# An antibody Fv against a Pseudomonadota ferredoxin

The binder covers a patch of this ferredoxin made up of a helix, the loop that follows it, and parts of nearby strands and loops. Aromatic and aliphatic side chains lie here alongside polar groups and exposed backbone.

Target sequence: MYVILTSKPGQFRTELAPGMAQVEAYDYLFYGRKRAGFVVASIEHEVKVRVIDESADEPVVNLVPSKFLEKFDTLAAARAQLESLSHFGSMDIQLVKQ

Starting Fv: VH: QVQLQESGPGLVKPSETLSLTCTVSGFSIDLDQWHWVRQAPGKGLEWLGVIFPMGDTLYNTPFTSRLTISVDTSKNQFSLKLSSVTAADTAVYYCARQEYKSLPHWGQGTLVTVSS VL: EIVLTQSPDFQSVTPKEKVTITCRASQSIGNDLHWYQQKPDQSPKLLIKHASTLESGIPSRFSGSGSGTDFTLTINSLEAEDAATYYCQQNFKNQLTFGQGTKLEIK

Co-folded model of the target and the binder:
Amino acid sequence: MYVILTSKPGQFRTELAPGMAQVEAYDYLFYGRKRAGFVVASIEHEVKVRVIDESADEPVVNLVPSKFLEKFDTLAAARAQLESLSHFGSMDIQLVKQ
Amino acid sequence: QVQLQESGPGLVKPSETLSLTCTVSGFSIDLDQWHWVRQAPGKGLEWLGVIFPMGDTLYNTPFTSRLTISVDTSKNQFSLKLSSVTAADTAVYYCARQEYKSLPHWGQGTLVTVSS
Amino acid sequence: EIVLTQSPDFQSVTPKEKVTITCRASQSIGNDLHWYQQKPDQSPKLLIKHASTLESGIPSRFSGSGSGTDFTLTINSLEAEDAATYYCQQNFKNQLTFGQGTKLEIK
């Protein structure tokens, strides 16, 4: 099983939790500017994921149960979901693998 | 299974702001492109705009001065605000999820009537 | 702006007939043309994506063809439940637009 963890610079970041392993990471570029990071992670069991809200001076940690994350049966399915995000018209939207 | 559901007032007075919310289940809202589409009675489908992952927006040209689309990740919701409404804004409003360049997922739609 | 023009606007049809609906784009859009069915009081339903790819769960009597500017939706052996309005949609440039619709009614 795979999940996709999302982070947005200056807004929030999502940390890997015990029971998850990073498989791939991507930068989401909108007209050349990084607007998000995506981490495709394998997940062994349900956990609470730390989502750190960084939009204010004091970070706020939210514990999000992984049962609310979309699950992908294969790595190919997770990759396809990310690739779909780069498709709107002829806009310059890029996913750059790290 | 993906479900989208529009909610908000069914009646809005002229010159006020139409405000709708789409509640999403089965998907993480920050992993998709989310749309508002409307349909005036007896008319065709009209695309209003899209919100991209992380909050960037693009609006159909006639609506750029009146339309705001926003996302609330904590509630897995995205919203529509259309200011300065007239009777011409009476329509069924749909939220939709994009997959590549098409819209395979739609809400049920909600009728909003603009009337005194 | 890319305008999609559907033809006909309205067609009265008999069950078992073959029906064709066309969509013409004002400029070339490759295969970026998608078809929707909307039954009365329902939300639109995706039928065909990328000109010719049948969406999962859609009956095989529906098919799409074309590229560039001229596209066709075909219903091979119409059924009563196919009475609906059909829309084409593009997302080629920095816009997403629909055709004006084609209404099919059963006689």
């Amino acid at each position: 099983m795979y999940v996709i963890l999302t982070s947005k610079p200056g807004q929030f970041r999502t940390e890997l939790a015990p029971g998850m392993a990073q498989v791939e990471a991507y930068d989401y570029l909108f007209y050349g500017r990084k607007r998000a990071g995506f981490v495709v992670a394998s997940i062994e069991h349900e956990v609470k994921v730390r989502v750190i809200d960084e939009s204010a001076d004091e970070p706020v940690v939210n514990l999000v149960p992984s049962k609310f994350l979309e699950k992908f049966d294969t790595l190919a399915a997770a990759r396809a979901q990310l690739e779909s995000l780069s498709h709107f018209g002829s806009m310059d939207i890029q996913l750059v693998k790290q | 299974q993906v479900q989208l559901q529009e909610s908000g007032p069914g009646l809005v007075k002229p010159s006020e702001t139409l405000s709708l919310t789409c509640t999403v289940s089965g998907f993480s809202i920050d992993l998709d492109q989310w749309h508002w589409v409307r349909q005036a009675p007896g008319k065709g489908l009209e695309w209003l705009g899209v919100i991209f992952p992380m909050g960037d927006t693009l609006y159909n040209t006639p609506f750029t001065s009146r339309l705001t689309i926003s996302v609330d990740t904590s509630k897995n919701q995205f919203s529509l605000k259309l200011s300065s409404v007239t009777a011409a804004d009476t329509a069924v409003y749909y939220c939709a999820r994009q997959e590549y360049k098409s819209l395979p997922h739609w809400g049920q739609g909600t009728l909003v009537t603009v009337s005194s | 702006e890319i305008v999609l023009t559907q033809s006909p606007d309205f067609q009265s049809v008999t069950p078992k007939e073959k029906v064709t609906i066309t969509c013409r784009a004002s400029q070339s859009i490759g295969n970026d043309l998608h078809w929707y069915q909307q039954k009365p009081d329902q939300s639109p339903k995706l039928l065909i994506k990328h000109a010719s790819t049948l969406e999962s769960g859609i009956p095989s009597r529906f098919s799409g063809s074309g590229s560039g500017t001229d596209f066709t939706l075909t219903i091979n052996s119409l059924e009563a439940e196919d009475a609906a309005t059909y829309y084409c949609q593009q997302n080629f440039k920095n816009q997403l637009t629909f055709g004006q619709g084609t209404k099919l009614e059963i006689k």

All structures and effects described here are computed predictions that no experiment has verified. Binder residues are labelled heavy or light, and unlabelled residues belong to the target. Numbering is sequential along each chain and follows no antibody scheme. Each round modifies the template, the best design so far.

## The Phe88 loop and the edge under CDR-H1

Round 1 changes the binder by heavy Phe52→Val, and what follows is a large predicted impairment of binding. In the template, this CDR-H2 ring rests against Phe88 and Met91. With valine, the binder cannot be placed reliably on the target. A short, branched side chain probably cannot supply the same broad hydrophobic surface. The template stays.

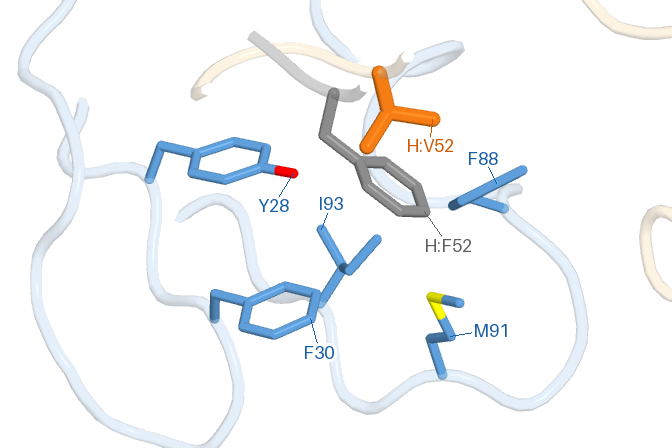
Heavy Phe52→Val, with the old side chain gray, the new one orange, and target residues including Phe88 and Met91 blue. The close-ups each come from a single predicted structure, whose polar contacts are dashed; a bond that most other predictions lack is treated as absent in the text.

In round 2, the heavy Asp30→Asn variant is essentially unchanged in predicted binding. This CDR-H1 position keeps its contact with Thr6, and the amide adds a hydrogen bond to Lys8. Elsewhere, light Asn94 bonds to Ser90, and heavy Asp32 no longer sits close to the like-charged Glu70. These shifts look favorable but bring no net gain, and the replacement is dropped.

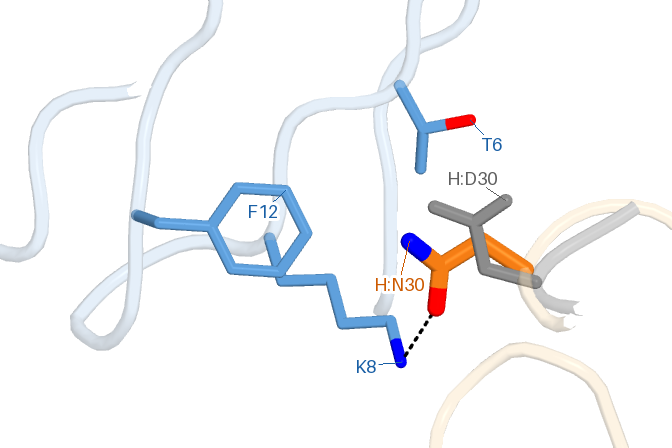
Heavy Asp30→Asn beside target Thr6, Lys8 and Phe12.

Round 3 pairs heavy Asp32→Asn with light Phe92→Tyr, and the variant is predicted to bind more tightly than the template. Heavy Asn32 keeps the hydrogen bond to Gln81 while removing a negative charge near Glu70, which now bonds to the backbone of heavy Ser28. Light position 92, in CDR-L3, makes the same backbone bond to Ser90 with either ring. Relief of repulsion is a plausible cause, though neither replacement is tested alone. Both carry forward.

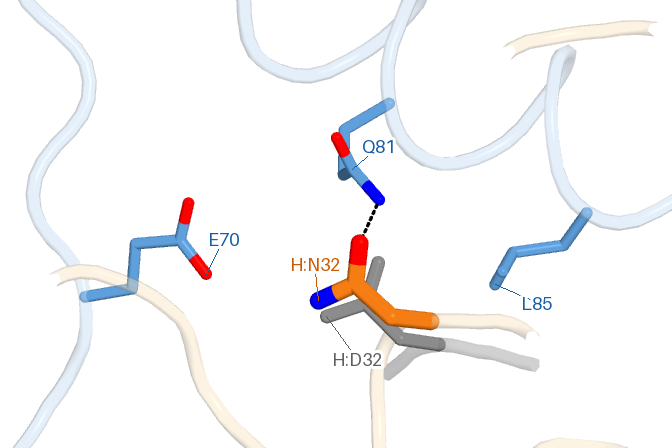
Heavy Asp32→Asn with target Glu70, Gln81 and Leu85.

For predicted binding, round 4's combination of heavy Phe52→Val and light Asn94→Glu is strongly detrimental. In the template, heavy Phe52 touches Phe30, Phe88, Met91 and Ile93, and light Asn94 hydrogen-bonds to Ser90. The variant has no dependable bound arrangement. Valine alone has a similar effect in round 1, so the glutamate's share is unknown. Neither is kept.

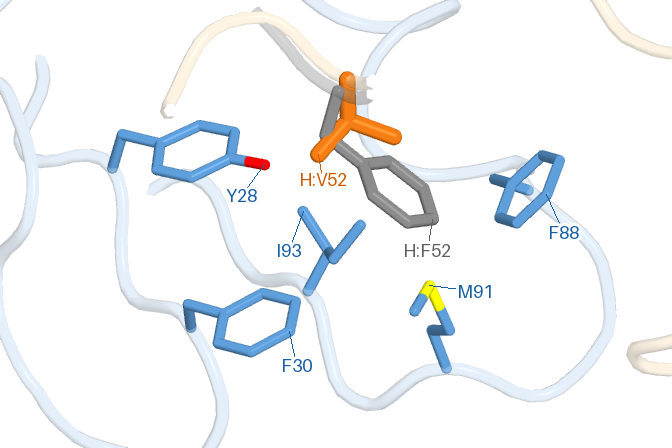
Heavy Phe52→Val among target Tyr28, Phe30, Phe88, Met91 and Ile93.

## Polar contacts at Gly89, Gln81, Arg35 and His87

Round 5 introduces heavy Lys101→Arg, and the predicted result is enhanced binding. Both side chains reach from CDR-H3 to lie against Gly89 and hydrogen-bond to its backbone. With arginine, heavy Gln33 also settles against Leu85, and light Asn94 gains a bond to the Ser90 backbone. The broader guanidinium donor may seat the target loop better, although the local contacts alone do not distinguish the two. Arginine joins the template.

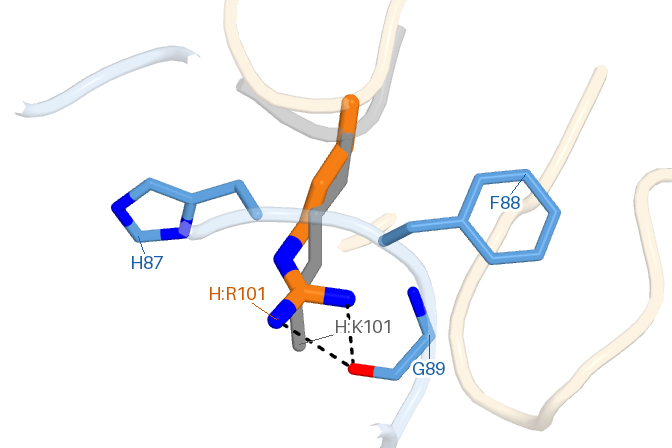
Heavy Lys101→Arg next to target His87, Phe88 and Gly89.

Binding-wise, round 6's heavy Asn32→Met variant is modelled as impaired. Methionine still touches Gln81 but gives up the hydrogen bond to it. Heavy Ser28 loses its bond to Glu70, and heavy Gln33 loses both its Leu85 packing and its bond to the His87 backbone. A small, neutral, polar residue seems to suit this part of CDR-H1, and asparagine stays.

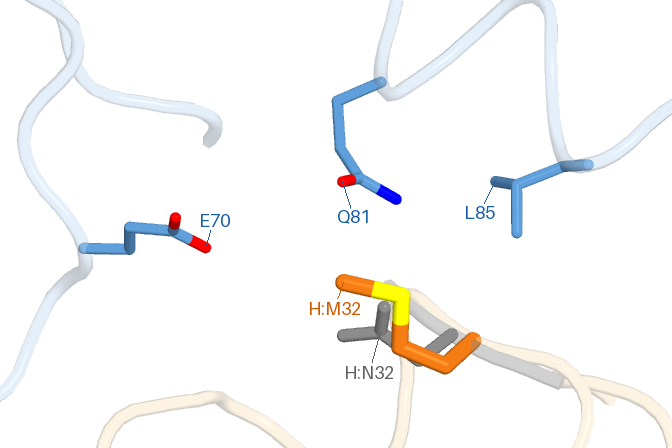
Heavy Asn32→Met with target Glu70, Gln81 and Leu85.

In round 7, the heavy Asp56→Glu variant is expected to bind more tightly than the template. Either acid, placed here in CDR-H2, lies against Phe30 and forms a salt bridge with Arg35. The extra methylene may let the charges meet with less strain, but the contacts themselves show no difference. Glutamate carries forward.

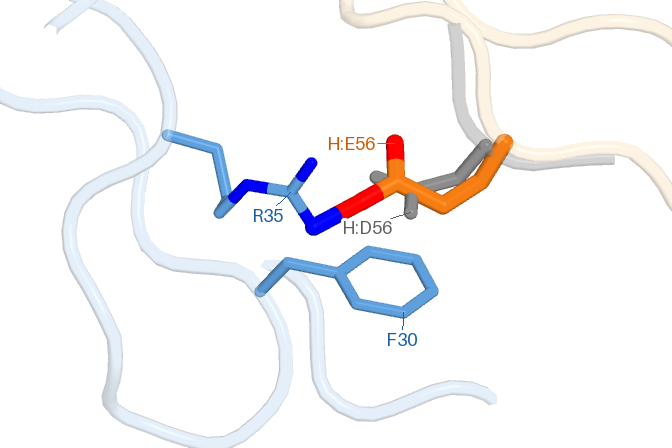
Heavy Asp56→Glu beside target Phe30 and Arg35.

For modelled binding, heavy Arg101→Tyr in round 8 is detrimental. The ring spreads over His87, Phe88 and Gly89, but the hydrogen bond to the Gly89 backbone disappears. Light Asn94 also loses its bonds to the backbone of Ser90 and Met91, while light Tyr92 regains one with Ser90. This loop appears to prefer a long, flexible, positive donor to extra aromatic surface. Arginine stays.

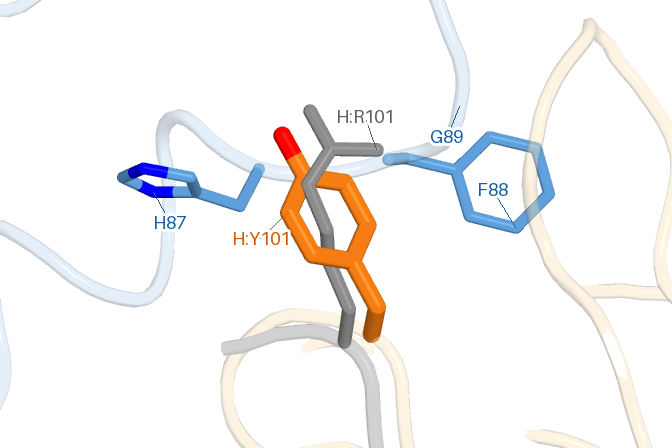
Heavy Arg101→Tyr next to target His87, Phe88 and Gly89.

Round 9 alters CDR-H3 by heavy Gln98→Leu, and weaker predicted binding follows. Glutamine hydrogen-bonds to the His87 backbone, whereas leucine can only lean on Phe88. Heavy Phe52 and heavy Met54 gain some packing, and heavy Gln33 loses its own against Leu85. The added nonpolar contact apparently does not repay the missing bond, so the template is retained.

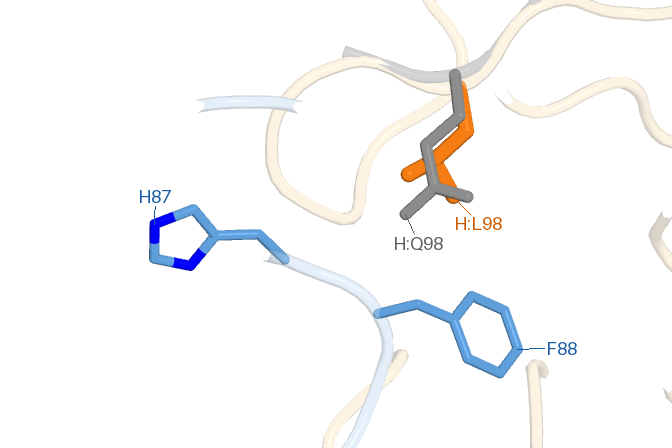
Heavy Gln98→Leu beside target His87 and Phe88.

In round 10, the heavy Arg97→Phe variant is impaired in computed binding. Arginine, at the start of CDR-H3, hydrogen-bonds to Gln81, which the phenyl ring only grazes. Heavy Asn32 loses its bond to Gln81 as well, although heavy Phe27 now touches that residue. As in round 6, Gln81 seems to need polar partners. The replacement is dropped.

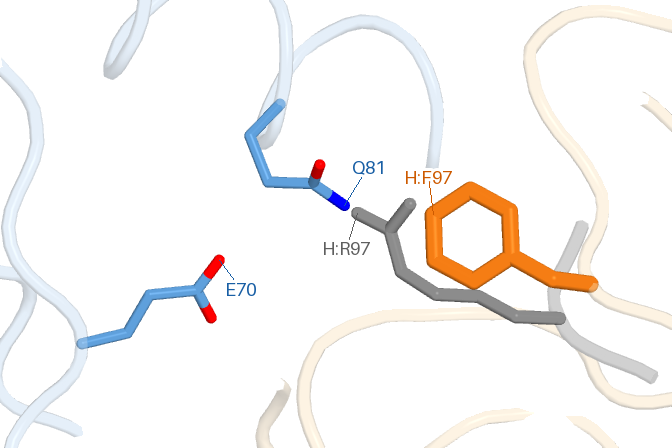
Heavy Arg97→Phe with target Glu70 and Gln81.

## Around Phe88 and the neighboring strands

Round 11 combines heavy Phe52→Ser with heavy Glu56→Asp, and the variant is predicted to bind less tightly than the template. Serine touches Phe88 but lacks the ring's contacts with Met91 and Ile93. Aspartate keeps the Arg35 salt bridge and shifts its packing from Phe30 to Phe88 and Met91. Heavy His35 and heavy Trp47 both come away from Phe88. Either replacement could contribute, since one reverses round 7. The loss is milder than with valine at heavy position 52, so size alone is unlikely to explain that site. Neither is kept.

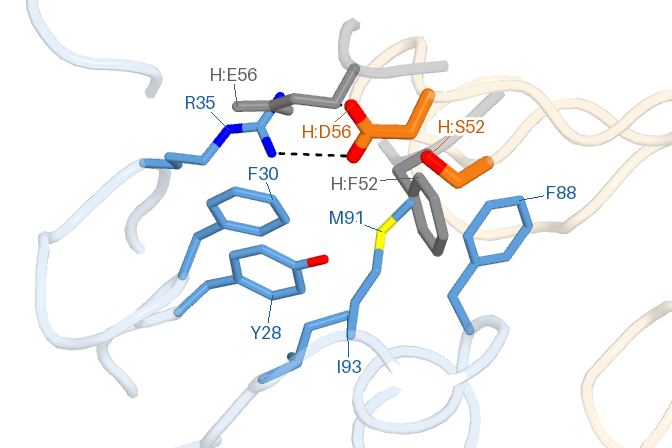
Heavy Phe52→Ser and heavy Glu56→Asp among target Phe30, Arg35, Phe88, Met91 and Ile93.

In round 12, heavy Gly26→Ala together with heavy Phe52→Pro is highly detrimental to predicted binding. Heavy position 26 goes from brushing Glu70 to having no consistent contact. Proline retains Phe88 but loses Met91 and Ile93, and heavy His35 and heavy Trp47 again release Phe88. Losing the ring probably loosens this cluster, though either replacement could also distort its own loop. The template stands.

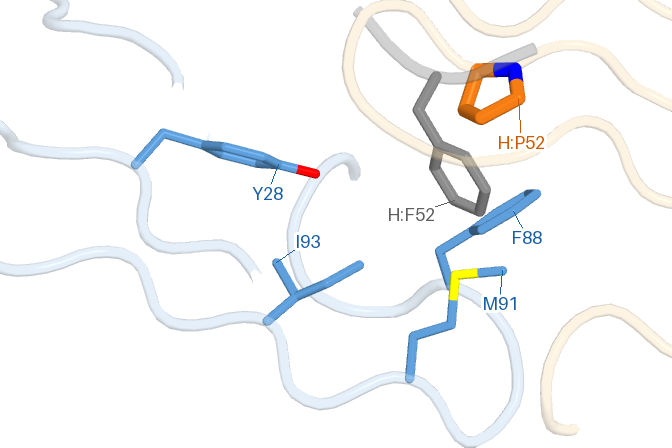
Heavy Phe52→Pro among target Tyr28, Phe88, Met91 and Ile93.

Round 13 changes the binder by heavy Gln98→Thr, with impaired binding as the modelled result. Threonine is polar, but it only skims Ser84 and His87 and makes no bond to the His87 backbone. Heavy Gln33 again loses its packing against Leu85. Together with round 9, this suggests that the position needs both reach and a hydrogen-bonding tip. Glutamine stays.

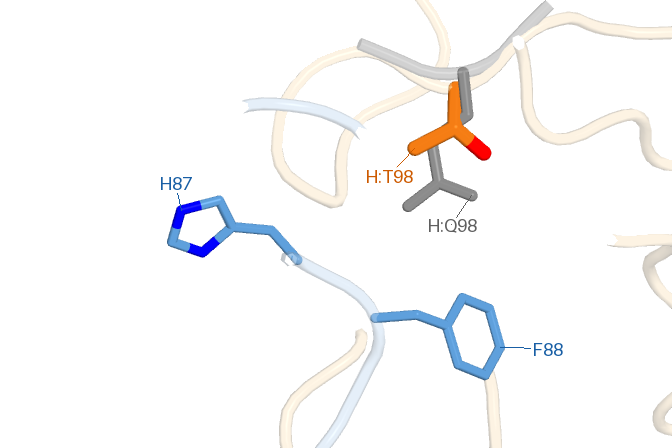
Heavy Gln98→Thr beside target His87 and Phe88.

Binding-wise, the round 14 variant with heavy Asp30→Ile and heavy Pro53→Ala is predicted to be greatly impaired. In the template, heavy Asp30 forms a salt bridge with Lys8, and the backbone of heavy Pro53 bonds to the same lysine. Isoleucine instead rests on Thr6 and Phe12, while alanine keeps only the Leu85 contact. The backbone of heavy Met54 takes over a bond to Lys8. The lost charge pair and a less rigid CDR-H2 are both plausible causes and cannot be separated here. Both replacements are dropped.

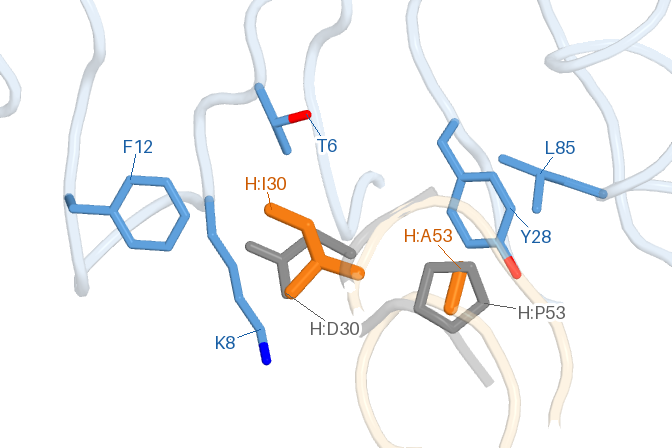
Heavy Asp30→Ile and heavy Pro53→Ala with target Thr6, Lys8, Phe12, Tyr28 and Leu85.

## From Met91 to the helix

In round 15, the heavy Leu58→His variant is computed to bind more tightly than the template. Both side chains cover Phe88 and Met91 from CDR-H2. The new contacts arise elsewhere: heavy Arg101 hydrogen-bonds to His87, and light Asn94 lies against Met91. The flat imidazole may let the target loop fit more closely between the two chains. Histidine carries forward.

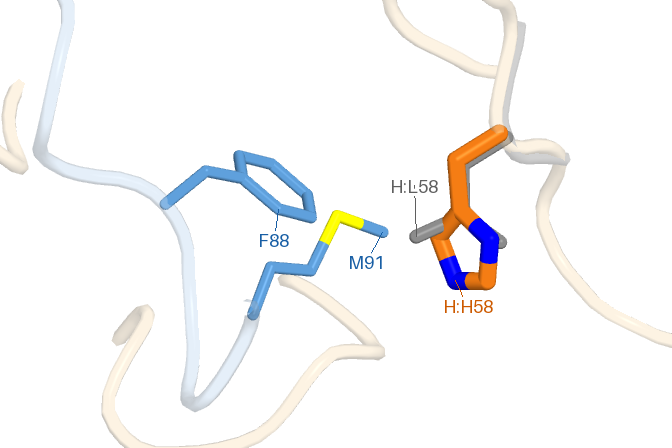
Heavy Leu58→His beside target Phe88 and Met91.

For expected binding, round 16's pairing of heavy Val50→Asp with light Asn94→Leu is severely detrimental. In the template, heavy Val50 touches Phe88, and light Asn94 bonds to Ser90 and to the backbone of both Ser90 and Met91. No trustworthy complex emerges for the variant. Burying an acid against a phenyl ring is probably costly, and a leucine side chain cannot form hydrogen bonds, so either could be responsible. The template stays.

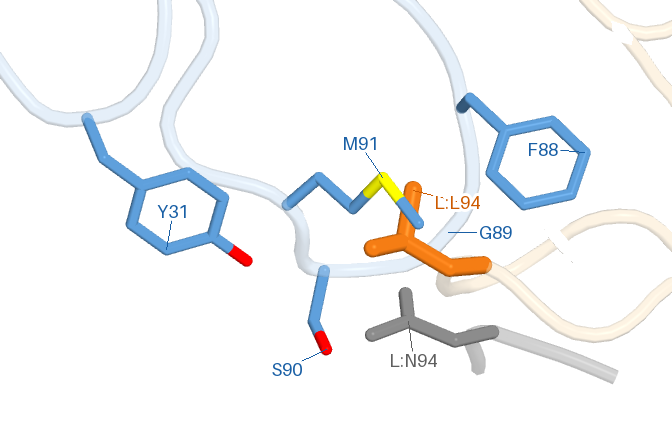
Light Asn94→Leu, overlaid on the template's pose, with target Tyr31, Phe88, Gly89, Ser90 and Met91.

Round 17 brings in heavy Gln33→Glu and heavy Glu99→Tyr, and what follows is a predicted enhancement of binding. Heavy Glu99 hardly reaches Ser84, whereas tyrosine lies against both Gln81 and Ser84 on the helix. Heavy Glu33 still packs against Leu85 but lacks glutamine's bonds to the backbone of Leu85 and His87. The bonds from heavy Tyr100 to Ser84 and from heavy Arg101 to His87 also go. Better coverage of the helix may outweigh these losses, but neither replacement is isolated. Both are kept.

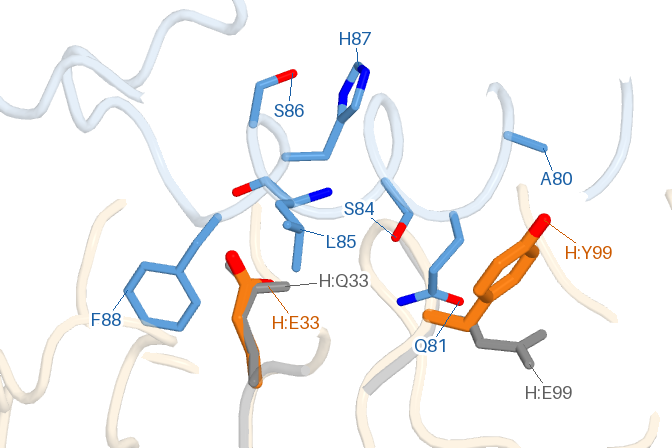
Heavy Gln33→Glu and heavy Glu99→Tyr with target Gln81, Ser84, Leu85 and His87.

## The whole interface

The round 17 design is the best overall and is predicted to bind far better than the start. Its heavy chain carries Asp32→Asn, Gln33→Glu, Asp56→Glu, Leu58→His, Glu99→Tyr and Lys101→Arg, and its light chain carries Phe92→Tyr.

Final Fv: VH: QVQLQESGPGLVKPSETLSLTCTVSGFSIDLNEWHWVRQAPGKGLEWLGVIFPMGETHYNTPFTSRLTISVDTSKNQFSLKLSSVTAADTAVYYCARQYYRSLPHWGQGTLVTVSS VL: EIVLTQSPDFQSVTPKEKVTITCRASQSIGNDLHWYQQKPDQSPKLLIKHASTLESGIPSRFSGSGSGTDFTLTINSLEAEDAATYYCQQNYKNQLTFGQGTKLEIK

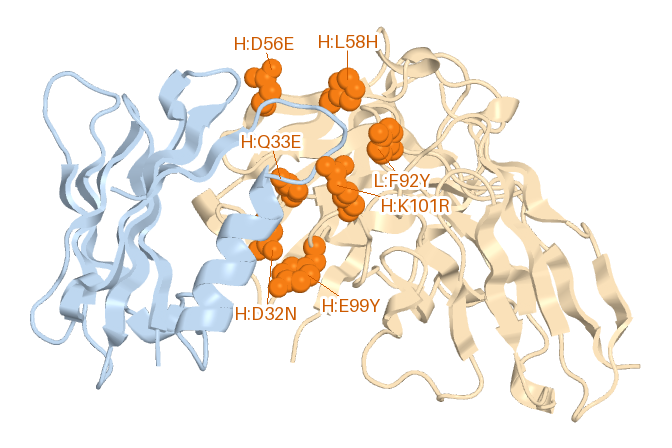
The final complex, with the target pale blue, the binder pale orange, and side chains that differ from the start as orange spheres.

The predictions favor a largely hydrophobic enclosure for Phe88. An aromatic ring at heavy position 52 spans Phe30, Phe88, Met91 and Ile93, supported by heavy His35, heavy Trp47, heavy Val50 and heavy His58.

Around this core, they favor hydrogen bonds to the exposed backbone from His87 to Met91, made by heavy Gln98, heavy Arg101, light Asn91 and light Asn94. Gln81 is best served by a neutral amide at heavy position 32 and arginine at heavy position 97. Acids meet the basic strand residues, with heavy Glu56 at Arg35 and heavy Asp30 at Lys8, although the starting design tolerates asparagine at the latter site. Heavy Tyr99 on the helix is supported only in company with heavy Glu33.

The predictions argue against removing the ring at heavy position 52, shortening heavy Gln98, or trading the hydrogen bonds to Gln81 and the loop backbone for packing alone. More tentatively, because the evidence comes from paired replacements, they also disfavor an acid at heavy position 32, beside Glu70, or at heavy position 50, against Phe88.